This site poses a mixed chemical problem: its helices present greasy side chains that favor burial, alongside charged and hydroxyl groups that need partners if they lose their water. The target is an Hpt domain-containing protein from a Gemmatimonadota bacterium, and the binder is a 67-residue minibinder. All structures and binding effects here are inferred by computation, not observed.

Target sequence: MTAAFIPSGQPEPEFMARIREMFVEGLPDRLARMRRGLERVEADLREGRPPAAHGVEDLFLAAHSLKGTAPSVGAVDVGWESGRLSETAEDWSPENPPDPDQLTRARSALSRVEQACEAYRSQWAAAQGPPSDSGTDTRSG

Starting binder: SIEAFLKDVKKILEEPKPESFEELKKKIKKSPSFKELVKEGIPEKGYEFLFHSAEDDFYEYKLRLNQ

Each candidate is built on the baseline, the best design so far, and compared with it. Mutations are always in the binder, and the target's residues are marked as such.

## Candidate 1

What happens with alanine in place of Ile42 and isoleucine in place of Glu60? Ile42, in a loop, touches target Phe15, while Glu60 in helix 4 forms a salt bridge with target Arg33.

Prediction: The candidate scores far below the starting design, which remains the baseline. Ala42 still reaches Phe15, but Ile60 only rests against Arg33. Leaving that charge without its partner may be costly.

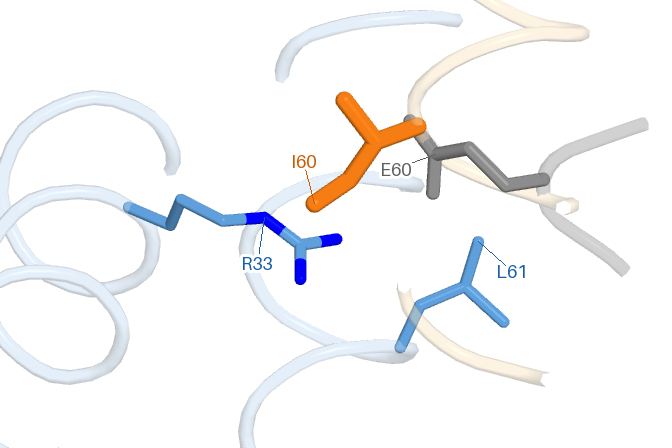
Isoleucine in place of Glu60 near target Arg33 and Leu61, with the old side chain gray, the new one orange and target residues blue. Dashes in these pictures mark polar contacts in a single prediction; a bond that most other predictions lack is treated as absent in the text.

## Candidate 2

How does the binder fare with isoleucine in place of both Val38 and Glu60, tyrosine in place of Asp56, and glutamate in place of Arg64? In helix 4, Asp56 bonds to target Arg30 and Ser65, and Glu60 to target Arg33. Val38 and Arg64 make no lasting contact.

Prediction: The set is expected to enhance affinity and becomes the baseline. Tyr56 hydrogen-bonds to target Asp29 and Arg33 and lies against target Arg30, Leu61, Ala62 and Ser65. Ile60 meets Arg33 and Leu61, Glu64 takes over the Arg33 salt bridge, and Ile38 stays off the interface. Broader packing with the charge still paired plausibly explains the gain.

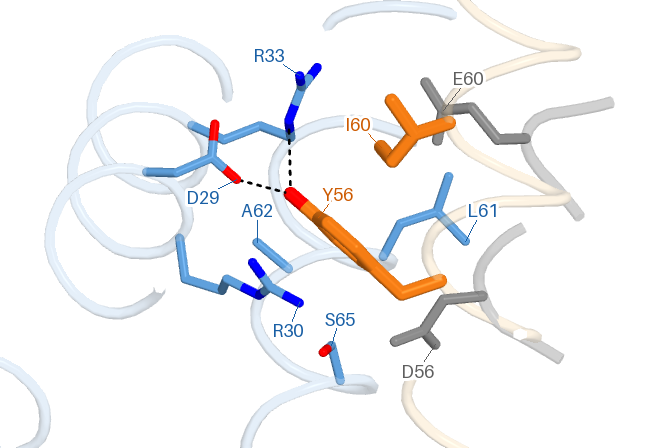
Tyrosine in place of Asp56 and isoleucine in place of Glu60, with target Asp29, Arg30, Arg33 and Leu61.

## Candidate 3

What follows from methionine in place of Phe49 and valine in place of Ile60? Phe49 sits in helix 4, among target Ile19, Met22, Phe23, Thr69, Ser72 and Val73. Ile60 touches target Arg33 and Leu61.

Prediction: This pair scores below the baseline. Met49 loses Ser72 and Val73, and Val60 loses Leu61, suggesting that both fill their spaces less well.

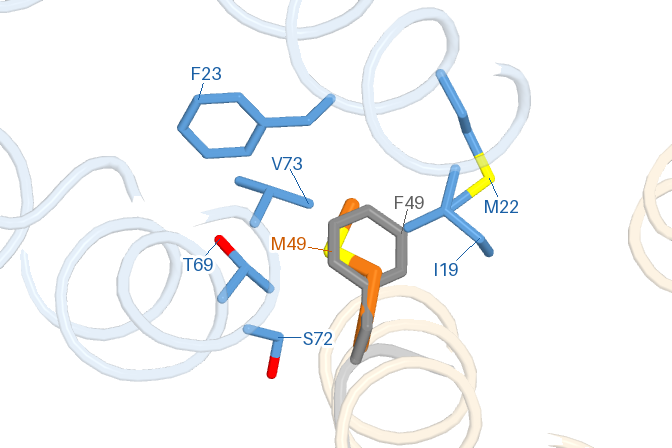
Methionine in place of Phe49, with target Ile19, Phe23, Ser72 and Val73.

## Candidate 4

What about glutamate in place of Lys45 and aspartate in place of Tyr56? Lys45 makes a backbone hydrogen bond with target Ser72, and Tyr56 spans target Asp29 to Ser65.

Prediction: Affinity is expected to fall sharply. Glu45 keeps the backbone bond, but Asp56 touches only Ser65, and Ile60 slips off target Leu61. The missing ring is the likelier cause, though the charge reversal may contribute.

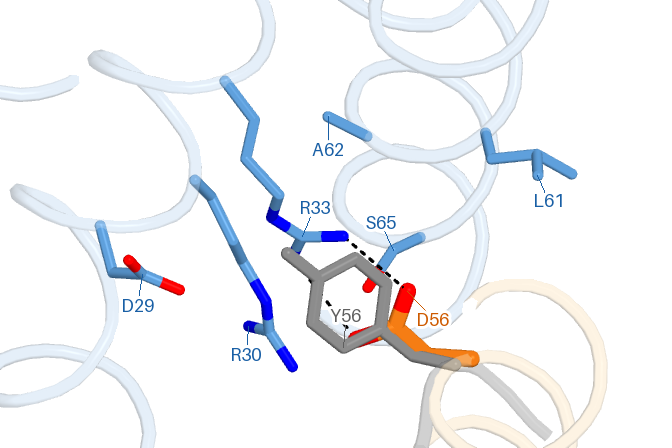
Aspartate in place of Tyr56, with target Asp29, Arg30, Arg33 and Ser65.

## Candidate 5

What comes of alanine in place of Glu3, glutamate in place of Leu50, and aspartate in place of Glu55? Glu3 in helix 1 pairs with target Arg18, Leu50 touches target Phe15, and Glu55 grazes target His64.

Prediction: The result is far below the baseline, with no reliable binding geometry. Removing a salt bridge and putting charge beside an aromatic ring could both hurt.

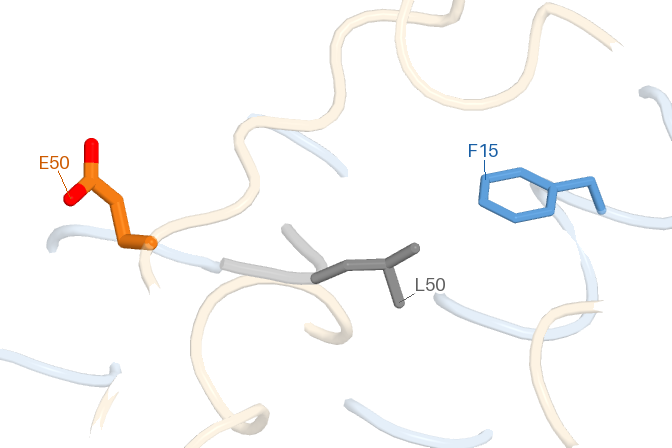
Glutamate in place of Leu50 near target Phe15, overlaid on the earlier design's pose.

## Candidate 6

What is the effect of valine in place of Ile42, glutamine in place of Glu48, alanine in place of Leu50, and tyrosine in place of Glu64? Ile42 and Leu50 touch target Phe15, Glu48 brushes target Ser72, and Glu64 pairs with target Arg33.

Prediction: These mutations are expected to reduce affinity greatly. Val42 and Gln48 keep their predecessors' contacts, but Ala50 loses Phe15. Tyr64 hydrogen-bonds to target Asp58, perhaps a poor exchange for the salt bridge.

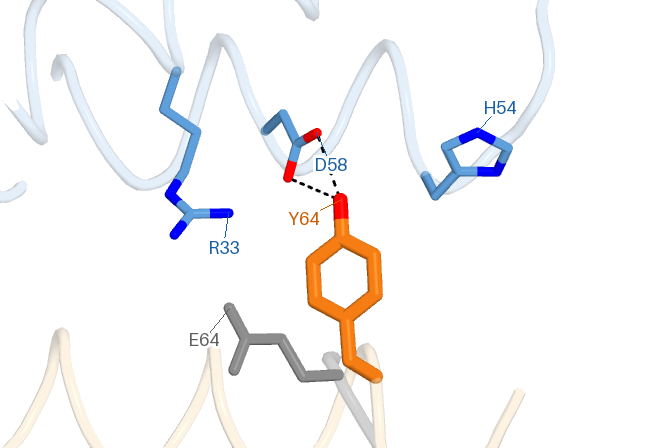
Tyrosine in place of Glu64, with target Arg33, His54 and Asp58.

## Candidate 7

How do lysine in place of Glu3, valine in place of Ile42, and asparagine in place of Glu64 play out? The glutamates pair with target Arg18 and Arg33, respectively, and Ile42 touches target Phe15.

Prediction: The candidate scores far lower, and its placement is uncertain. Neither arginine keeps its acidic partner, and Lys3 may repel Arg18.

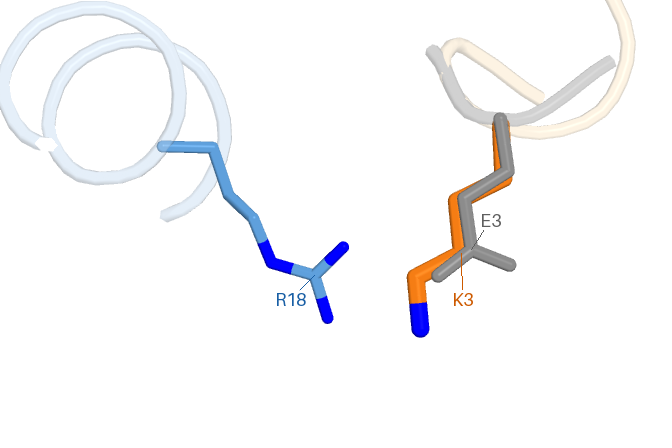
Lysine in place of Glu3 near target Arg18, overlaid on the earlier design's pose.

## Candidate 8

What results from tyrosine in place of both Ile2 and Gly46, with threonine in place of Phe49? Ile2 contacts target Phe15, Arg18 and Ile19. Gly46 skims target Phe15, Met16 and Ile19, next to the pocket holding Phe49.

Prediction: A large loss of affinity is expected, and no dependable complex emerges. Threonine probably underfills the pocket, while the tyrosines may crowd the Phe15 region.

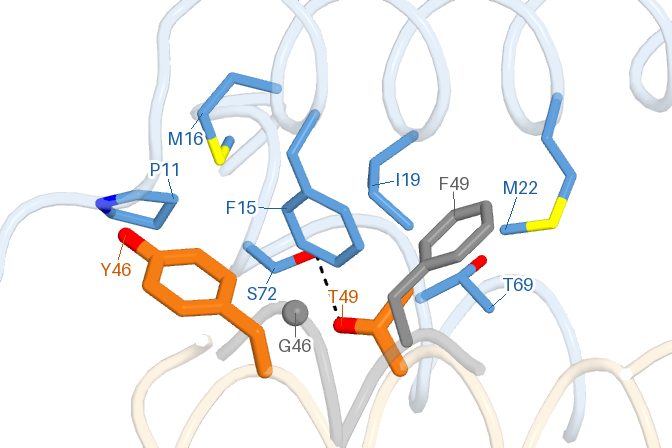
Threonine in place of Phe49 and tyrosine in place of Gly46, with target Phe15, Ile19 and Met22.

## Candidate 9

Where do alanine in place of Ile2, glutamine in place of Glu44, valine in place of Gly46, and proline in place of Tyr56 lead? Ile2 and, faintly, Gly46 meet target Phe15 and Ile19. Glu44 has no stable contact, and Tyr56 bonds to target Asp29 and Arg33.

Prediction: The design lands far below the baseline, without a trustworthy pose. Proline removes the ring's contacts and probably distorts helix 4, which could mask any effect of the other mutations.

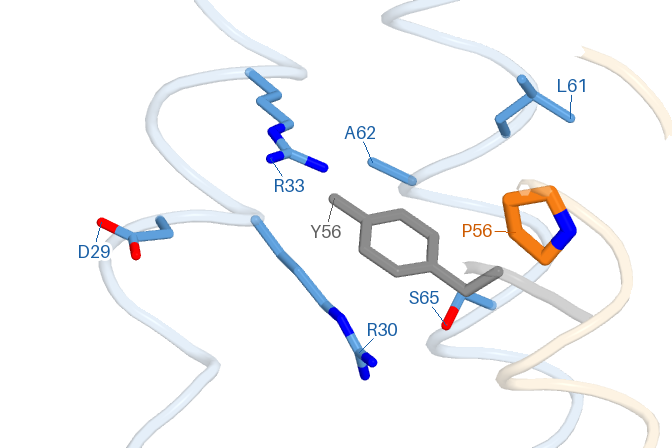
Proline in place of Tyr56, with target Asp29, Arg33 and Leu61.

## Candidate 10

What changes with tryptophan in place of Glu3, asparagine in place of His52, and glutamine in place of Tyr56? The original residues meet target Arg18, Gly68 and the patch around Ser65, respectively.

Prediction: Modelled affinity drops steeply, and the binder has no well-defined position. Tryptophan cannot form a salt bridge, and glutamine probably cannot match tyrosine's broad packing.

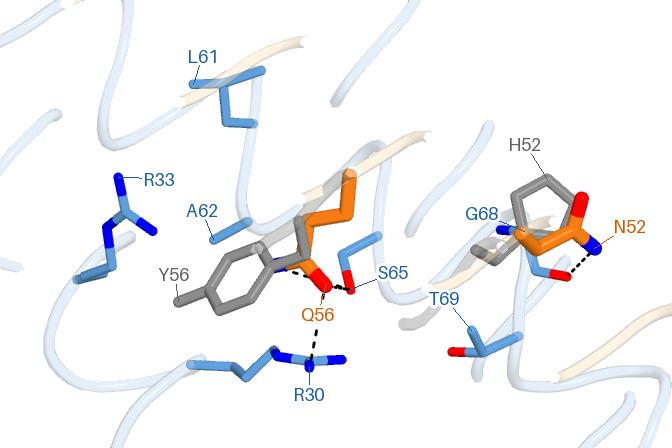
Glutamine in place of Tyr56 and asparagine in place of His52, with target Arg33, Ser65 and Gly68.

## Candidate 11

How does the interface respond to glutamine in place of Leu6 and leucine in place of Ile42? Leu6 in helix 1 rests on target Met22, and Ile42 on target Phe15.

Prediction: The pair scores far below the baseline and yields no credible pose. A polar amide may suit Met22 poorly, although the loop mutation cannot be excluded as a cause.

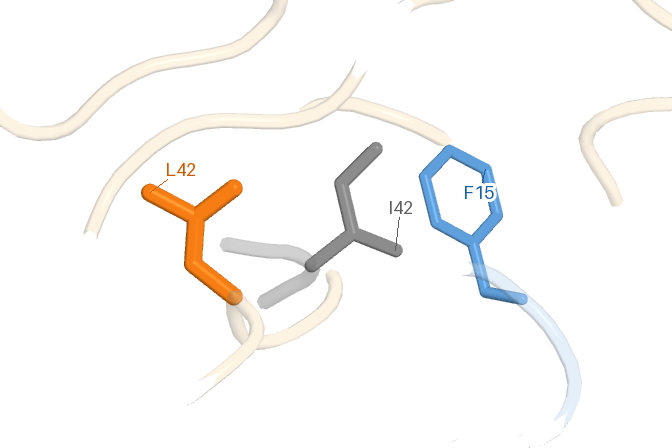
Leucine in place of Ile42 near target Phe15, overlaid on the earlier design's pose.

## Candidate 12

What do leucine in place of Phe49 and threonine in place of Tyr56 do? The rings occupy separate patches, around target Phe23 and Leu61, respectively.

Prediction: They are expected to reduce affinity substantially, and the docking becomes unreliable. Shrinking both side chains probably leaves too little surface buried.

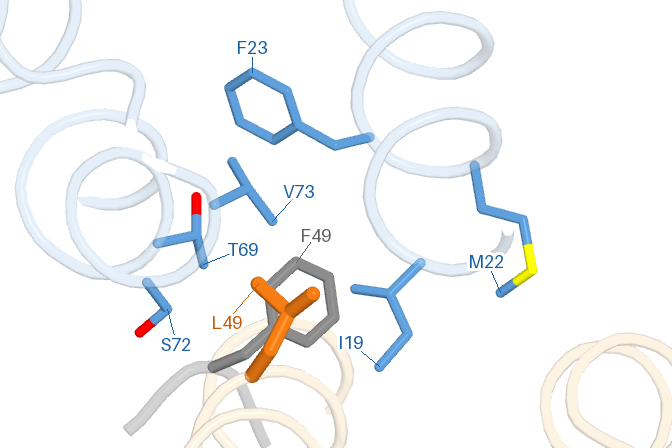
Leucine in place of Phe49, with target Ile19, Phe23 and Val73.

## Candidate 13

What about tryptophan in place of Ile60 and glycine in place of Glu64? Both original residues engage target Arg33, and Ile60 also touches target Leu61.

Prediction: This candidate scores far lower. Trp60 meets Arg33 but misses Leu61, Gly64 makes no lasting contact, and binder Leu63 leaves target His54. Added bulk apparently fails to offset the lost salt bridge, and glycine may loosen the helix.

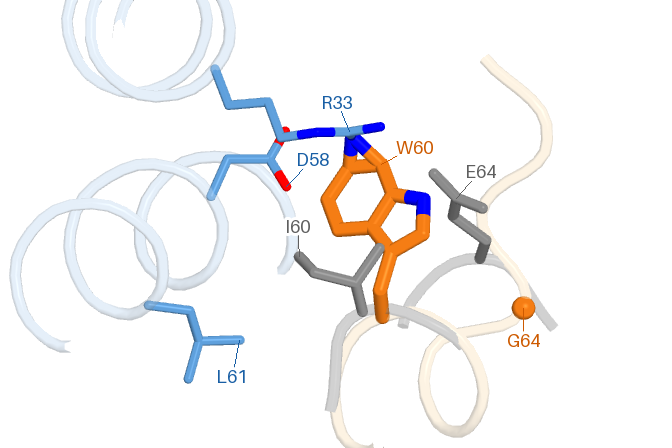
Tryptophan in place of Ile60 and glycine in place of Glu64, with target Arg33, Asp58 and Leu61.

## Candidate 14

What happens with glutamine in place of Glu3, glycine in place of Leu50, serine in place of Tyr59, and valine in place of Ile60? Glu3 pairs with target Arg18, Leu50 touches target Phe15, and Tyr59 and Ile60 share target Leu61.

Prediction: Expected affinity is much weaker, with no convincing arrangement of the complex. The set removes a charge and trims packing along helix 4, so the cost may be spread out.

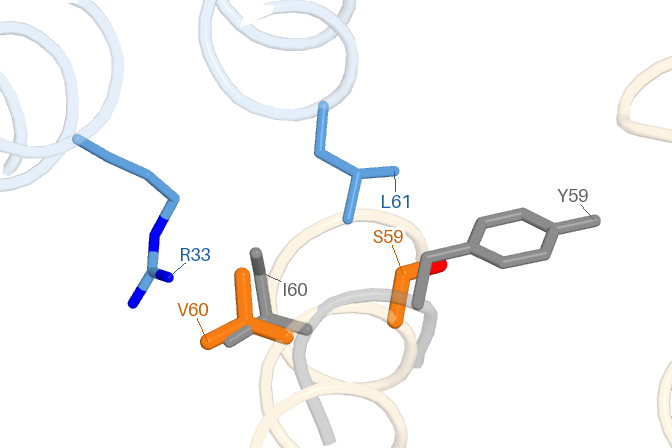
Valine in place of Ile60 and serine in place of Tyr59, with target Arg33 and Leu61.

## Candidate 15

How does the binder fare with methionine in place of Ile42, glutamine in place of Glu48, and glutamate in place of Phe49? Ile42 contacts target Phe15, Glu48 grazes target Ser72, and Phe49 sits against target Ile19, Phe23 and Val73.

Prediction: It scores far below the baseline, and its pose is unresolved. The likeliest problem is the cost of burying a carboxylate among nonpolar side chains.

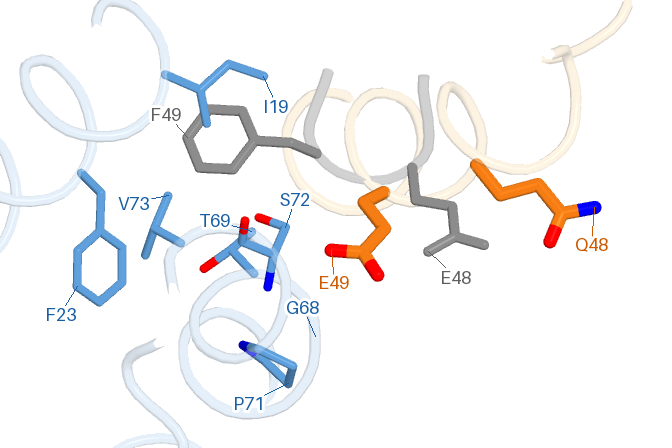
Glutamate in place of Phe49 and glutamine in place of Glu48, with target Phe23, Ser72 and Val73.

## Candidate 16

What follows from alanine in place of Ile42 and valine in place of Gly46? Ile42 touches target Phe15, while Gly46 only skims target Phe15, Met16 and Ile19.

Prediction: The pair scores above the baseline and replaces it. Val46 nestles against Phe15 and Ile19, and Ala42 retains Phe15. Binder Pro43 shifts from target Met16 to Glu12 and Phe15, while binder Leu50 leaves Phe15. Valine may fill a gap as alanine makes room. Each also appears in an earlier, lower-scoring candidate, so their company seems to matter.

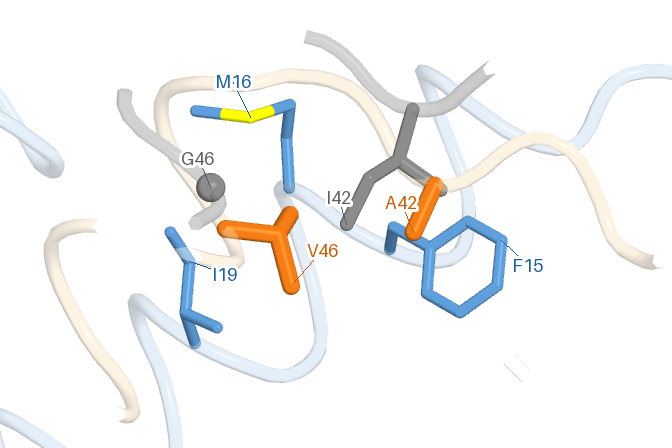
Valine in place of Gly46 and alanine in place of Ile42, with target Phe15, Met16 and Ile19.

## Candidate 17

What comes of aspartate in place of Glu3, glutamate in place of Pro16, and leucine in place of Ile28? Glu3 pairs with target Arg18. Pro16 in helix 1 and Ile28 in helix 2 have no persistent target contact.

Prediction: The mutations are expected to enhance affinity, and all carry into the new baseline. Asp3 keeps the salt bridge, while Glu16 and Leu28 stay off the interface. The contacts do not explain the gain.

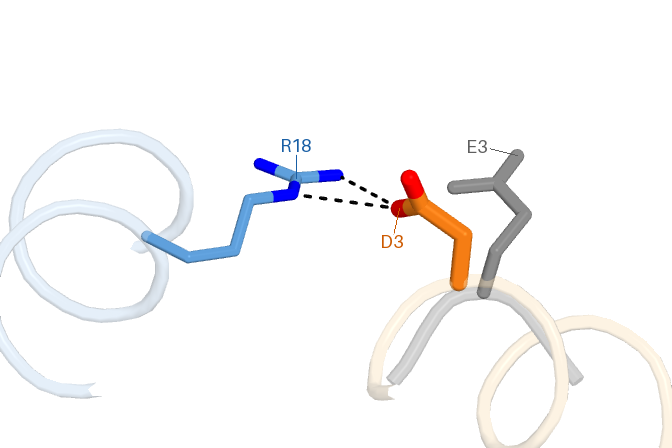
Aspartate in place of Glu3, with target Arg18.

## Candidate 18

What is the effect of asparagine in place of Pro43, valine in place of Phe49, tryptophan in place of Tyr56, and tyrosine in place of Leu63? Pro43 touches target Glu12 and Phe15, Phe49 fills its pocket, Tyr56 bonds to target Asp29 and Arg33, and Leu63 meets target His54 and Glu57.

Prediction: The candidate falls far below the baseline. Asn43 hydrogen-bonds to the backbone of target Gly9, and Tyr63 to Glu57 and the His54 backbone. However, Val49 retains only target Ile19, and Trp56 lacks tyrosine's hydrogen bonds. These losses probably outweigh the additions.

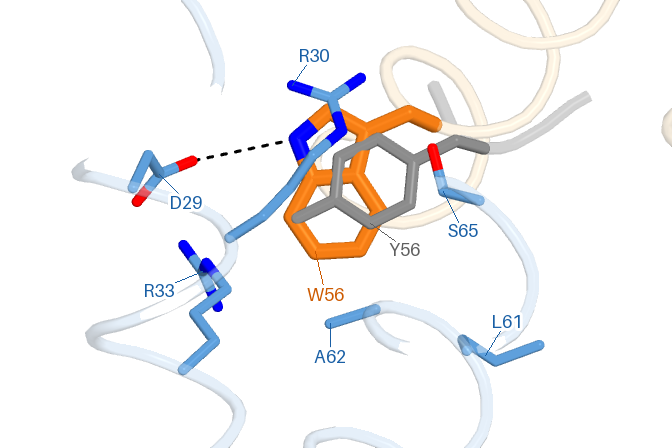
Tryptophan in place of Tyr56, with target Asp29, Arg33 and Ser65.

## Candidate 19

What results from glutamate in place of both Asp3 and Ile60, isoleucine in place of Ala42, and aspartate in place of Tyr56? Asp3 pairs with target Arg18, Ala42 touches target Phe15, and Tyr56 and Ile60 cover target Arg33 and Leu61.

Prediction: Restoring these starting residues is expected to reduce affinity markedly. Glu3 and Ile42 keep the same partners. Asp56 and Glu60 regain salt bridges with target Arg30 and Arg33, but neither touches Leu61, and binder Glu64 loses Arg33. Ion pairs here seem a poor substitute for packing.

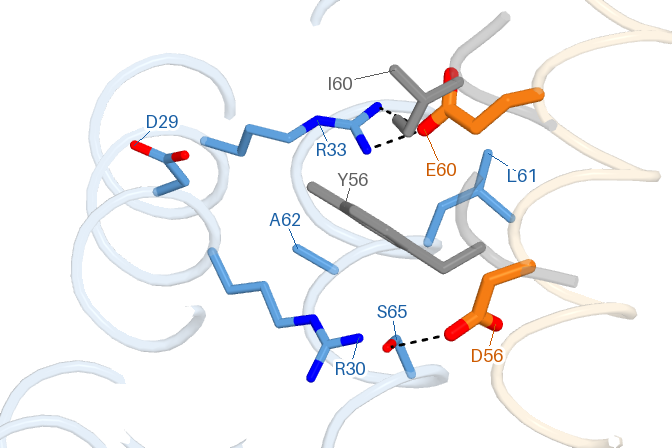
Aspartate in place of Tyr56 and glutamate in place of Ile60, with target Arg30, Arg33 and Leu61.

## What the target favors

Candidate 17 is the best design overall, combining its mutations with those of candidates 2 and 16. It scores far above the start, with a confidently modelled interface.

Final binder: SIDAFLKDVKKILEEEKPESFEELKKKLKKSPSFKELIKEGAPEKVYEFLFHSAEYDFYIYKLELNQ

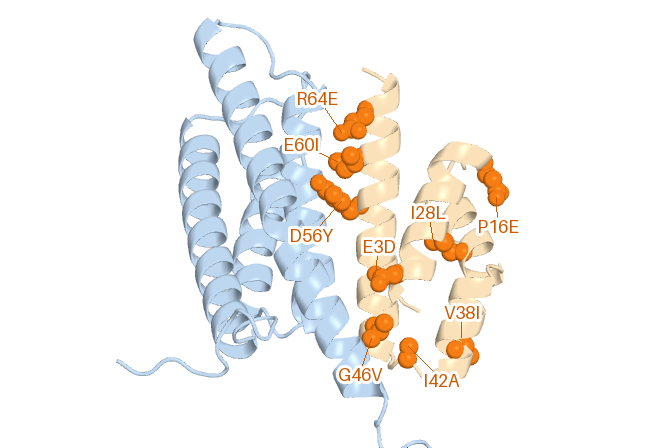
The final complex, with the target pale blue, the binder pale orange and side chains that differ from the start as orange spheres.

The predictions favor an interface carried by helix 4, with phenylalanine at 49 in the pocket around target Phe23, and tyrosine at 56 combining packing with hydrogen bonds to target Asp29 and Arg33. Isoleucine at 60 covers target Leu61, accompanied by glutamate at 64 to pair with Arg33. Around target Phe15, Ile19 and Met22, they favor nonpolar residues, including binder Ile2, Leu6, Leu50 and the Ala42–Val46 combination, with an acid at 3 facing target Arg18.

They disfavor shrinking the rings at 49 and 56, placing charge against the greasy patch, putting proline or new glycines in helix 4, and removing the acidic partners of Arg18 and Arg33. Because every candidate changes several residues, these preferences are inferred from combinations.